# Reading a nanobody interface, swap by swap

The starting design is a nanobody that lies across the helices of an HPt domain-containing protein from Rheinheimera.

Target sequence: MNKGPALRPLSNRPLLTVEAISLIYGESDAGLIIDTLKQFRAEALGYVIQIDKLWRTGAFDDITRYVHSLKTMAAMVGAERMARLCQVFERQLKTRDMVEAQRSYPVFEVVWAETLAEVDKCILADGEASSDAE

Starting nanobody: QVQLVESGGGLVQAGGSLRLSCTASGRTFDITDWAWFRQAPGKEREFLATVSLNDDEPYYMDSVKGRFTISRDKGKNTVYLQMDSLKPEDTAVYYCTALTIDPPIRVYWGQGTQVTVSS

Predicted structure:
């Protein structure tokens, strides 16, 4: 069933908007922005690995806290598509709407992979230039 | 298919050190990240550290920062966790994980290795 606009706007949201880091953290130094992305990448990876384990073992009641944390972390670094998806997925889990949660999980996997790839592009590009040789 | 085998666990006195190893076999060329977790009796599984294979950049959670070091063997499919200044609260089963980024994302887990720190 198409539930209206809850999941449809995901394709309208950017995968990563690094300018949000400047607005949220008050930081415009490119080096510090990249350090923030590195921190996000590592911590979010840990949460995604935990979510995957809990999902595959059917421990659905335990997933919500990790999805909530991931939503917040994604929002704080401008990973808007991931943040919106986590918001929808968290609500489905909390209300035990498991039919919709089952539909959302493959989308979560894809959006995470795309978000990770975009973050890695930003980090690798800056890492090549950040030796103070720019 | 990736299979992970941890080794190096055991009994150690508080203040001591251990080095855990985790070796991957199978279709390992897609692995992009390694991570270590632990689970103490009656507690939730805890994320400890990760390293990206793309740039060998390690990252640590606060609970182990400064005491634990994640590294990997260049040219091998092996990741290590060097654990120094061990405390009784570090007693847990330690798990290695590997991540591939091809959708669907694949997360592989080892069977775990027991670390026991006596006071």
């Amino acid at each position: 069933m198409n539930k209206g606009p809850a999941l449809r706007p995901l394709s309208n949201r950017p995968l990563l908007t690094v300018e949000a880091i400047s607005l949220i953290y008050g930081e415009s130094d490119a080096g510090l922005i990249i350090d923030t992305l590195k921190q996000f990448r590592a911590e979010a990876l840990g949460y995604v690995i935990q979510i995957d384990k809990l999902w595959r073992t059917g421990a659905f009641d335990d997933i919500t806290r990790y999805v909530h944390s991931l939503k917040t972390m994604a929002a704080m670094v401008g990973a808007e598509r991931m943040a919106r998806l986590c918001q929808v997925f968290e609500r489905q889990l909390k209300t035990r709407d498991m039919v919709e949660a089952q539909r959302s999980y493959p989308v979560f996997e894809v959006v995470w992979a795309e978000t990770l790839a975009e973050v890695d592009k930003c980090i690798l590009a800056d890492g090549e230039a950040s030796s103070d040789a720019e | 298919q990736v299979q992970l085998v941890e080794s190096g666990g055991g009994l150690v006195q508080a203040g001591g050190s251990l080095r855990l190893s985790c070796t991957a076999s199978g279709r390992t060329f897609d692995i992009t990240d390694w991570a270590w977790f632990r689970q103490a009796p009656g507690k939730e599984r805890e994320f400890l550290a990760t390293v990206s294979l793309n740039d060998d950049e390690p990252y640590y959670m606060d609970s182990v920062k400064g005491r634990f070091t994640i590294s990997r063997d260049k040219g091998k499919n092996t990741v290590y966790l060097q654990m120094d200044s061990l405390k009784p609260e570090d007693t847990a089963v330690y798990y290695c994980t590997a991540l591939t980024i091809d959708p669907p994302i694949r997360v592989y887990w080892g069977q775990g290795t027991q670390v026991t720190v006596s006071s």

Numbering runs sequentially along each chain, not by an antibody scheme. The binder's framework residues Phe37 and Trp109, with Val107 in CDR3, gather around the target's Ile49. Binder Asp33 and Glu57 form salt bridges with target Arg41 and Lys38, respectively.

Every structure and binding outcome here is a computer prediction, not a measurement. Each trial alters the incumbent, the best design so far.

## Ile101 to Thr

Is Ile101 to Thr predicted to bind at least as well as the incumbent? Yes, it surpasses it and takes its place. This CDR3 isoleucine only grazes target Ala113 and Leu116, and threonine grazes just Leu116. Binder Pro104 meanwhile settles against target Glu109. A smaller, more polar residue may suit a position that buries so little.

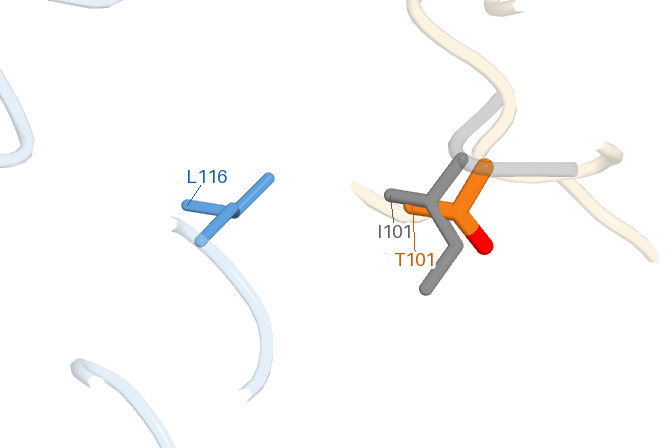
Ile101 to Thr near target Leu116, with the old side chain gray, the new one orange and target residues blue. In every panel, a dashed line is a polar contact in that particular model; some don't hold up in repeat predictions, and the text doesn't count them.

## Thr32 to Ser and Ile105 to Leu

Are Thr32 to Ser and Ile105 to Leu worth pursuing? Yes, predicted binding is far better, and both are kept. Neither residue at CDR1 position 32 holds a steady target contact. In CDR3, Ile105 rests on target Glu109 and Trp112, whereas leucine meets Val48, Phe108 and Glu109. Branching farther from the backbone may help leucine reach this hydrophobic patch, though neither swap is tested alone.

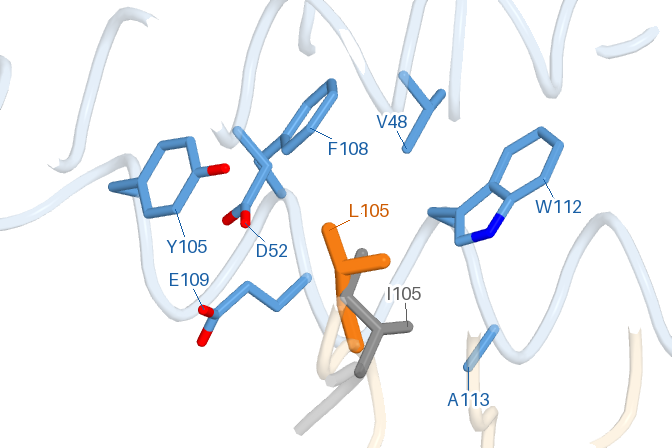
Ile105 to Leu among target Val48, Phe108, Glu109 and Trp112.

## Glu57 to Gln

Good or bad for predicted binding: Glu57 to Gln? Neither, so the incumbent stays. The CDR2 glutamate forms a salt bridge with target Lys38, which neutral glutamine hardly reaches. That charge pair apparently contributes little.

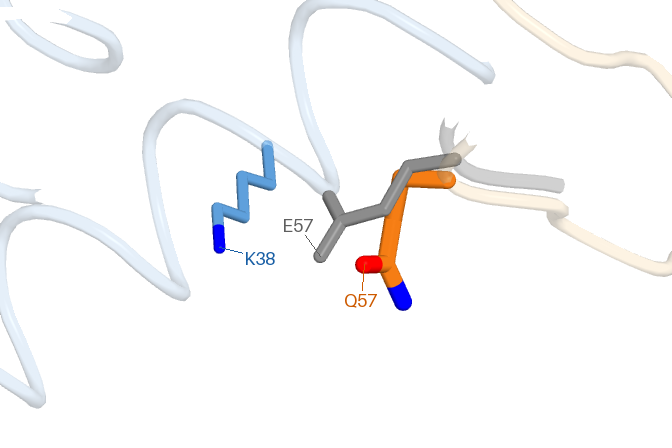
Glu57 to Gln beside target Lys38.

## Pro104 to Met

Does Pro104 to Met reduce affinity? No, computed affinity seems steady, and proline remains. Both CDR3 residues lie against target Glu109 and Val110. The variant adds a backbone hydrogen bond between binder Leu105 and target Glu109, without evident benefit.

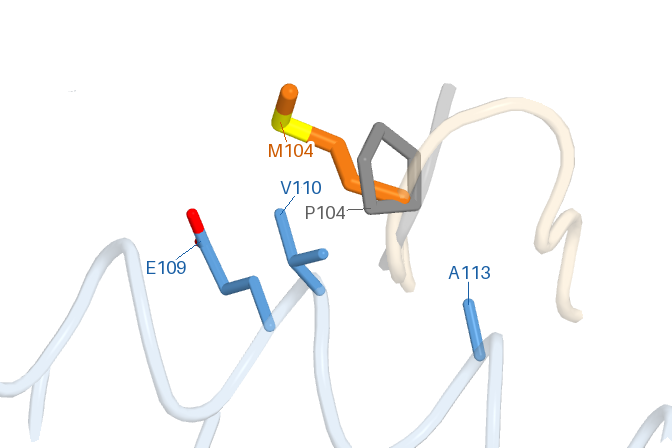
Pro104 to Met beside target Glu109, Val110 and Ala113.

## Thr50 to Ala

Is the Thr50 to Ala variant predicted to be the better binder? No, it is far worse, with no reliable placement on the target. This CDR2 threonine nestles against target Ala42 and Leu45. Alanine lacks its methyl and hydroxyl branches, which may be needed to fill the space or support the loop.

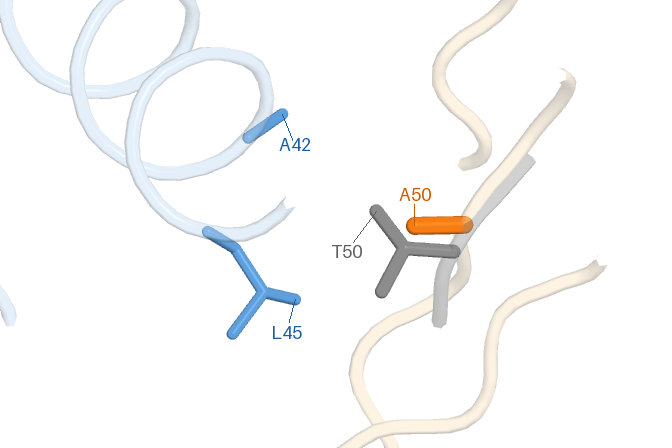
Thr50 to Ala beside target Ala42 and Leu45.

## Pro58 to Thr and Arg106 to Lys

Do Pro58 to Thr and Arg106 to Lys match the incumbent in predicted binding? No, they fall far short, and the pose becomes uncertain. Pro58 in CDR2 has no lasting target contact. Arg106 in CDR3 sits near the similarly charged target Arg56, and lysine keeps that charge. These contacts do not explain the loss.

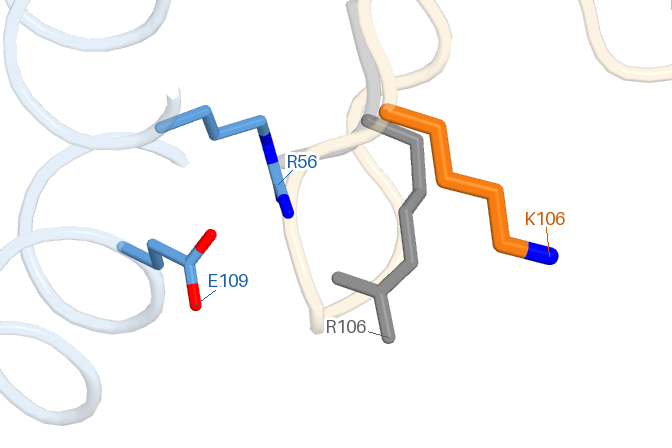
Arg106 to Lys with target Arg56 and Glu109.

## Val107 to Phe

Is Val107 to Phe worth pursuing? No, it is expected to bind worse. The CDR3 valine touches target Ile49 and Asp52, and phenylalanine adds Leu45 and Val48. But binder Leu99 loses target Leu45 and Ile49, and binder Pro104 loses Glu109. The ring seems to gain ground by crowding out its neighbors.

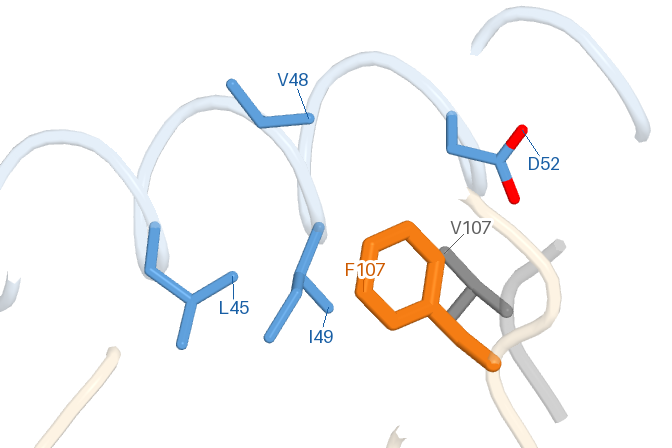
Val107 to Phe among target Leu45, Val48, Ile49 and Asp52.

## Tyr59 to Thr and Val107 to Phe

Good or bad for modelled binding: Tyr59 to Thr with Val107 to Phe? Very bad. Phe107 again spreads out while binder Leu99 loses its packing. In CDR2, Tyr59 covers target Gln39 and Ala42 and hydrogen-bonds to Glu43, but threonine retains only Ala42. The drop exceeds that of Phe107 alone, suggesting that tyrosine's reach matters.

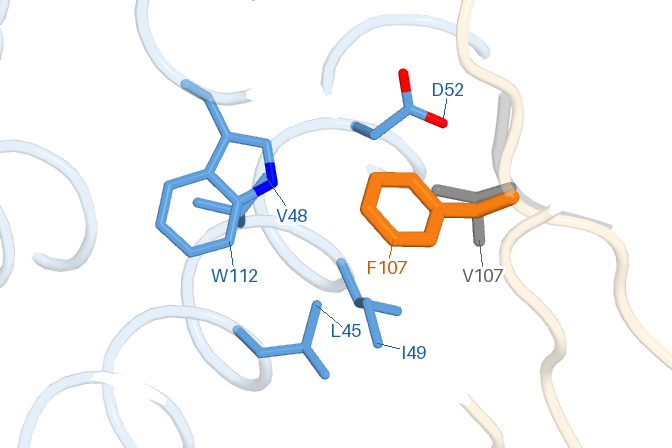
Val107 to Phe with target Leu45, Val48, Ile49, Asp52 and Trp112.

## Leu99 to Phe

Does Leu99 to Phe reduce affinity? Yes, predicted affinity falls sharply. The CDR3 leucine bridges target Leu45 and Ile49. Phenylalanine keeps Leu45 but trades Ile49 for Trp112 and Leu116, while binder Pro104 slips off target Val110. Shape appears to matter here as much as hydrophobicity.

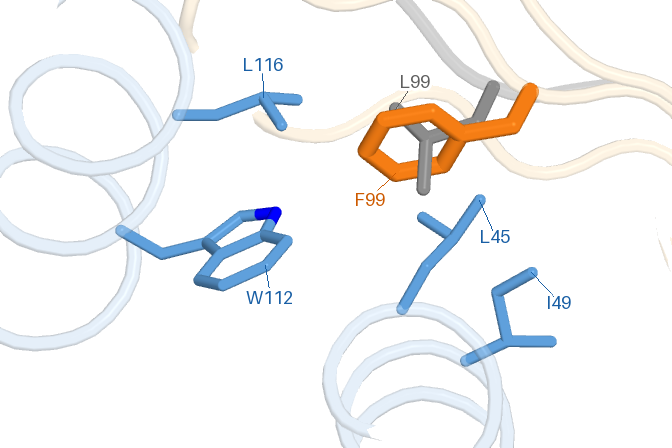
Leu99 to Phe among target Leu45, Ile49, Trp112 and Leu116.

## Thr50 to Val, Tyr59 to Glu and Arg106 to Ile

Are Thr50 to Val, Tyr59 to Glu and Arg106 to Ile predicted to make a better binder? No, a far worse one, lacking a dependable pose. Valine removes a hydroxyl beside target Ala42 and Leu45, and isoleucine removes the charge near target Arg56. Glutamate replaces a hydrogen-bonding ring with a negative charge that could repel target Glu43. The three effects cannot be separated.

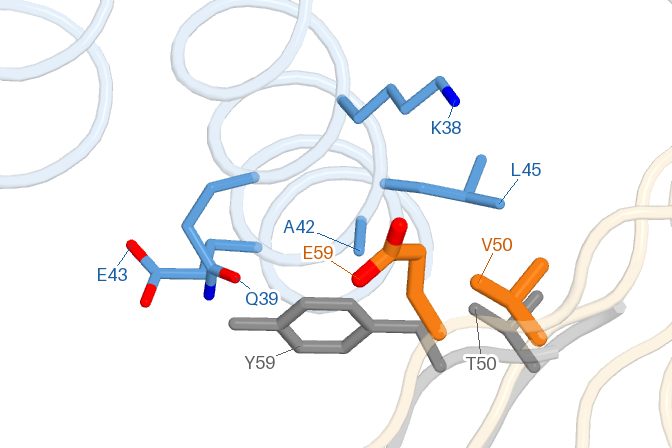
Tyr59 to Glu and Thr50 to Val near target Gln39, Ala42, Glu43 and Leu45.

## Thr97 to Tyr and Leu99 to Ile

Do Thr97 to Tyr and Leu99 to Ile keep pace with the incumbent? No, predicted binding falls far behind, and no convincing pose emerges. In CDR3, Thr97 only brushes target Ile49, while Leu99 presses on Leu45 and Ile49. Tyrosine's bulk or isoleucine's different branching could each upset that fit.

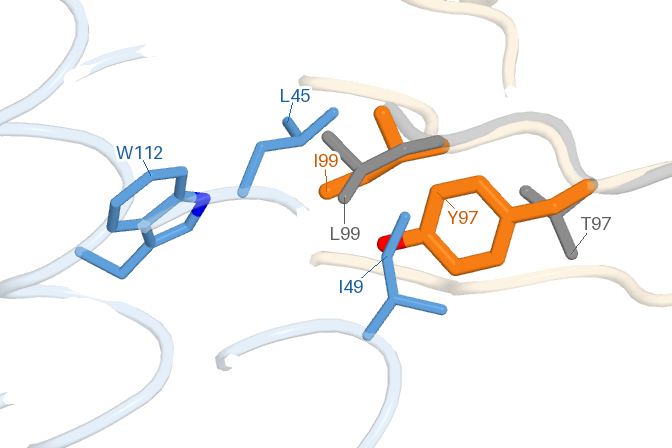
Leu99 to Ile and Thr97 to Tyr, laid onto the earlier design's pose, near target Leu45, Ile49 and Trp112.

## Asn54 to Tyr

Is Asn54 to Tyr worth pursuing? No, computed binding is worse. This CDR2 asparagine scarcely meets target Asp120, while tyrosine leans on both Asp120 and Leu124. The added contact leaves the decline unexplained.

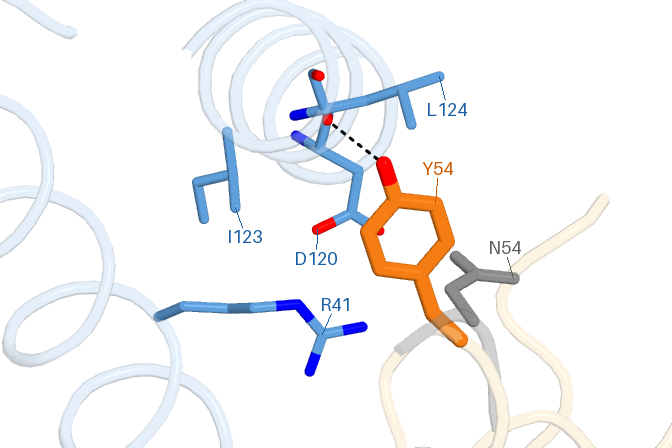
Asn54 to Tyr near target Asp120 and Leu124.

## Asn54 to Val, Asp55 to Leu and Glu57 to Asp

Good or bad for predicted binding: Asn54 to Val, Asp55 to Leu and Glu57 to Asp? Good, and all three CDR2 swaps enter the incumbent. Val54 now rests on target Asp120. Where Asp55 merely skims target Ile123, leucine fits against Arg41, Asp120, Ile123 and Leu124. Asp57 preserves the salt bridge to target Lys38, though binder Ser52 loses its hydrogen bond to Arg41. Covering hydrophobic surface and removing an acid near Asp120 could both help, but no single swap can claim the gain.

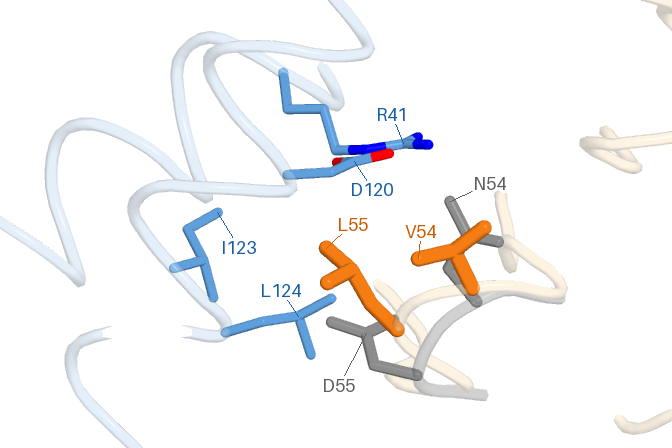
Asp55 to Leu and Asn54 to Val near target Arg41, Asp120, Ile123 and Leu124.

## Leu105 to Tyr

Does Leu105 to Tyr reduce affinity? No, modelled affinity holds about level, so leucine stays. In the incumbent, this CDR3 leucine touches target Val48, Phe108, Glu109 and Trp112, and tyrosine keeps all but Phe108. The patch seems to accept a ring without rewarding it.

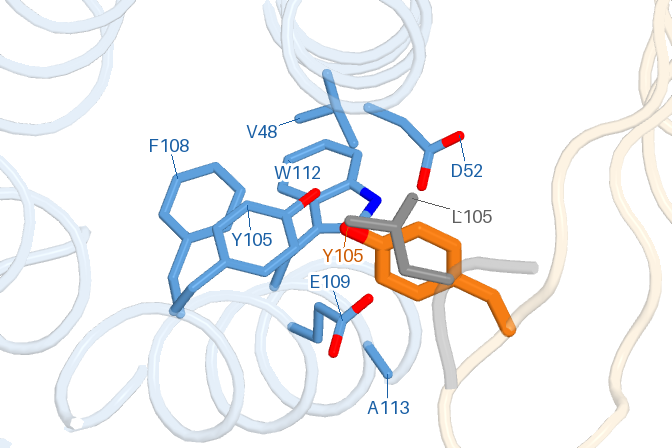
Leu105 to Tyr among target Val48, Phe108, Glu109 and Trp112.

## Ser52 to Gly, Tyr59 to Lys and Val107 to Leu

Are Ser52 to Gly, Tyr59 to Lys and Val107 to Leu predicted to improve binding? No, it is far worse, with the pose unresolved. Binder Ser52 only lightly touches target Arg41, but glycine may loosen CDR2. Lysine removes the ring over target Gln39 and Ala42, and leucine adds bulk beside Ile49. Any of these could contribute.

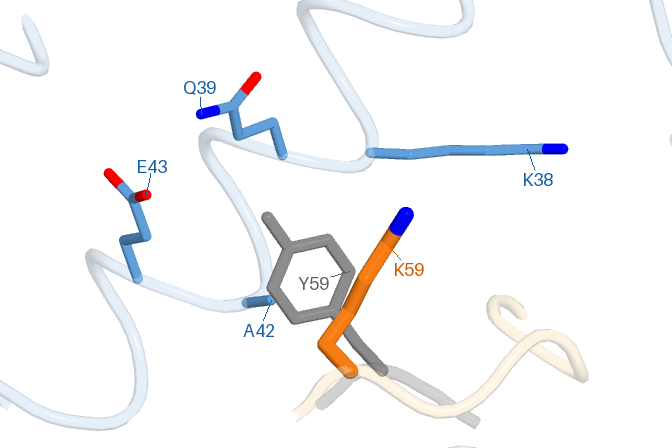
Tyr59 to Lys near target Lys38, Gln39, Ala42 and Glu43.

## Ser52 to Asp, Val54 to Ala and Leu55 to Asp

Do Ser52 to Asp, Val54 to Ala and Leu55 to Asp clear the incumbent's bar? No, predicted binding is far weaker, and the binder finds no trustworthy position. These CDR2 swaps shrink the side chains lying on target Asp120, Ile123 and Leu124, and add two acids nearby. Earlier incumbents tolerate Asp55, so its return alone is unlikely to explain everything.

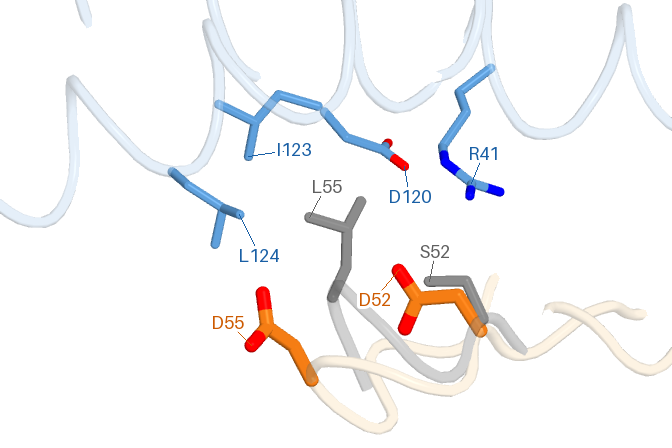
Leu55 to Asp and Ser52 to Asp, laid onto the earlier design's pose, near target Arg41, Asp120, Ile123 and Leu124.

## What this target asks of a binder

The best design carries Ser32, Val54, Leu55, Asp57, Thr101 and Leu105. It has a confidently modelled interface and is predicted to bind far better than the start.

Final nanobody: QVQLVESGGGLVQAGGSLRLSCTASGRTFDISDWAWFRQAPGKEREFLATVSLVLDDPYYMDSVKGRFTISRDKGKNTVYLQMDSLKPEDTAVYYCTALTTDPPLRVYWGQGTQVTVSS

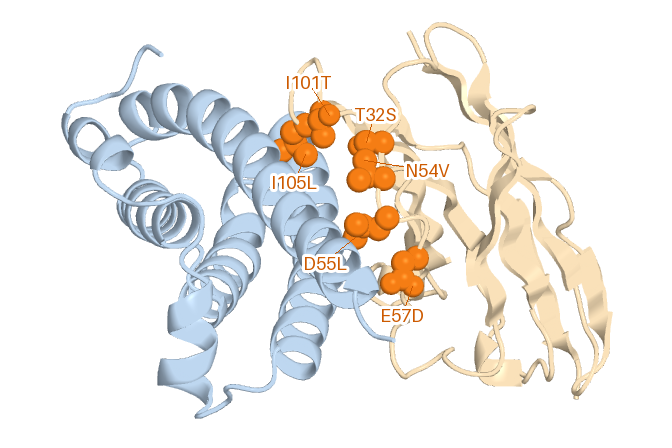
The whole final complex, with the target pale blue, the binder pale orange and side chains that differ from the start as orange spheres.

The predictions favor a close hydrophobic fit around target Leu45 and Ile49, supplied by binder Leu99 and Val107 alongside framework Phe37 and Trp109. They also favor binder Thr50 and Tyr59 over target Ala42, with the tyrosine reaching Glu43. On either side, the best design puts Leu105 on target Val48, Phe108 and Trp112, where tyrosine does about as well, and Leu55 on target Ile123 and Leu124.

Binder Asp33 retains its salt bridge with target Arg41, though its importance is untested, while the charge at binder position 57 looks optional. The predictions argue against phenylalanine at binder positions 99 and 107, tyrosine at 54, trimming Thr50 and replacing Tyr59. Extra contacts are a poor guide, especially when they come at the expense of a neighbor's fit.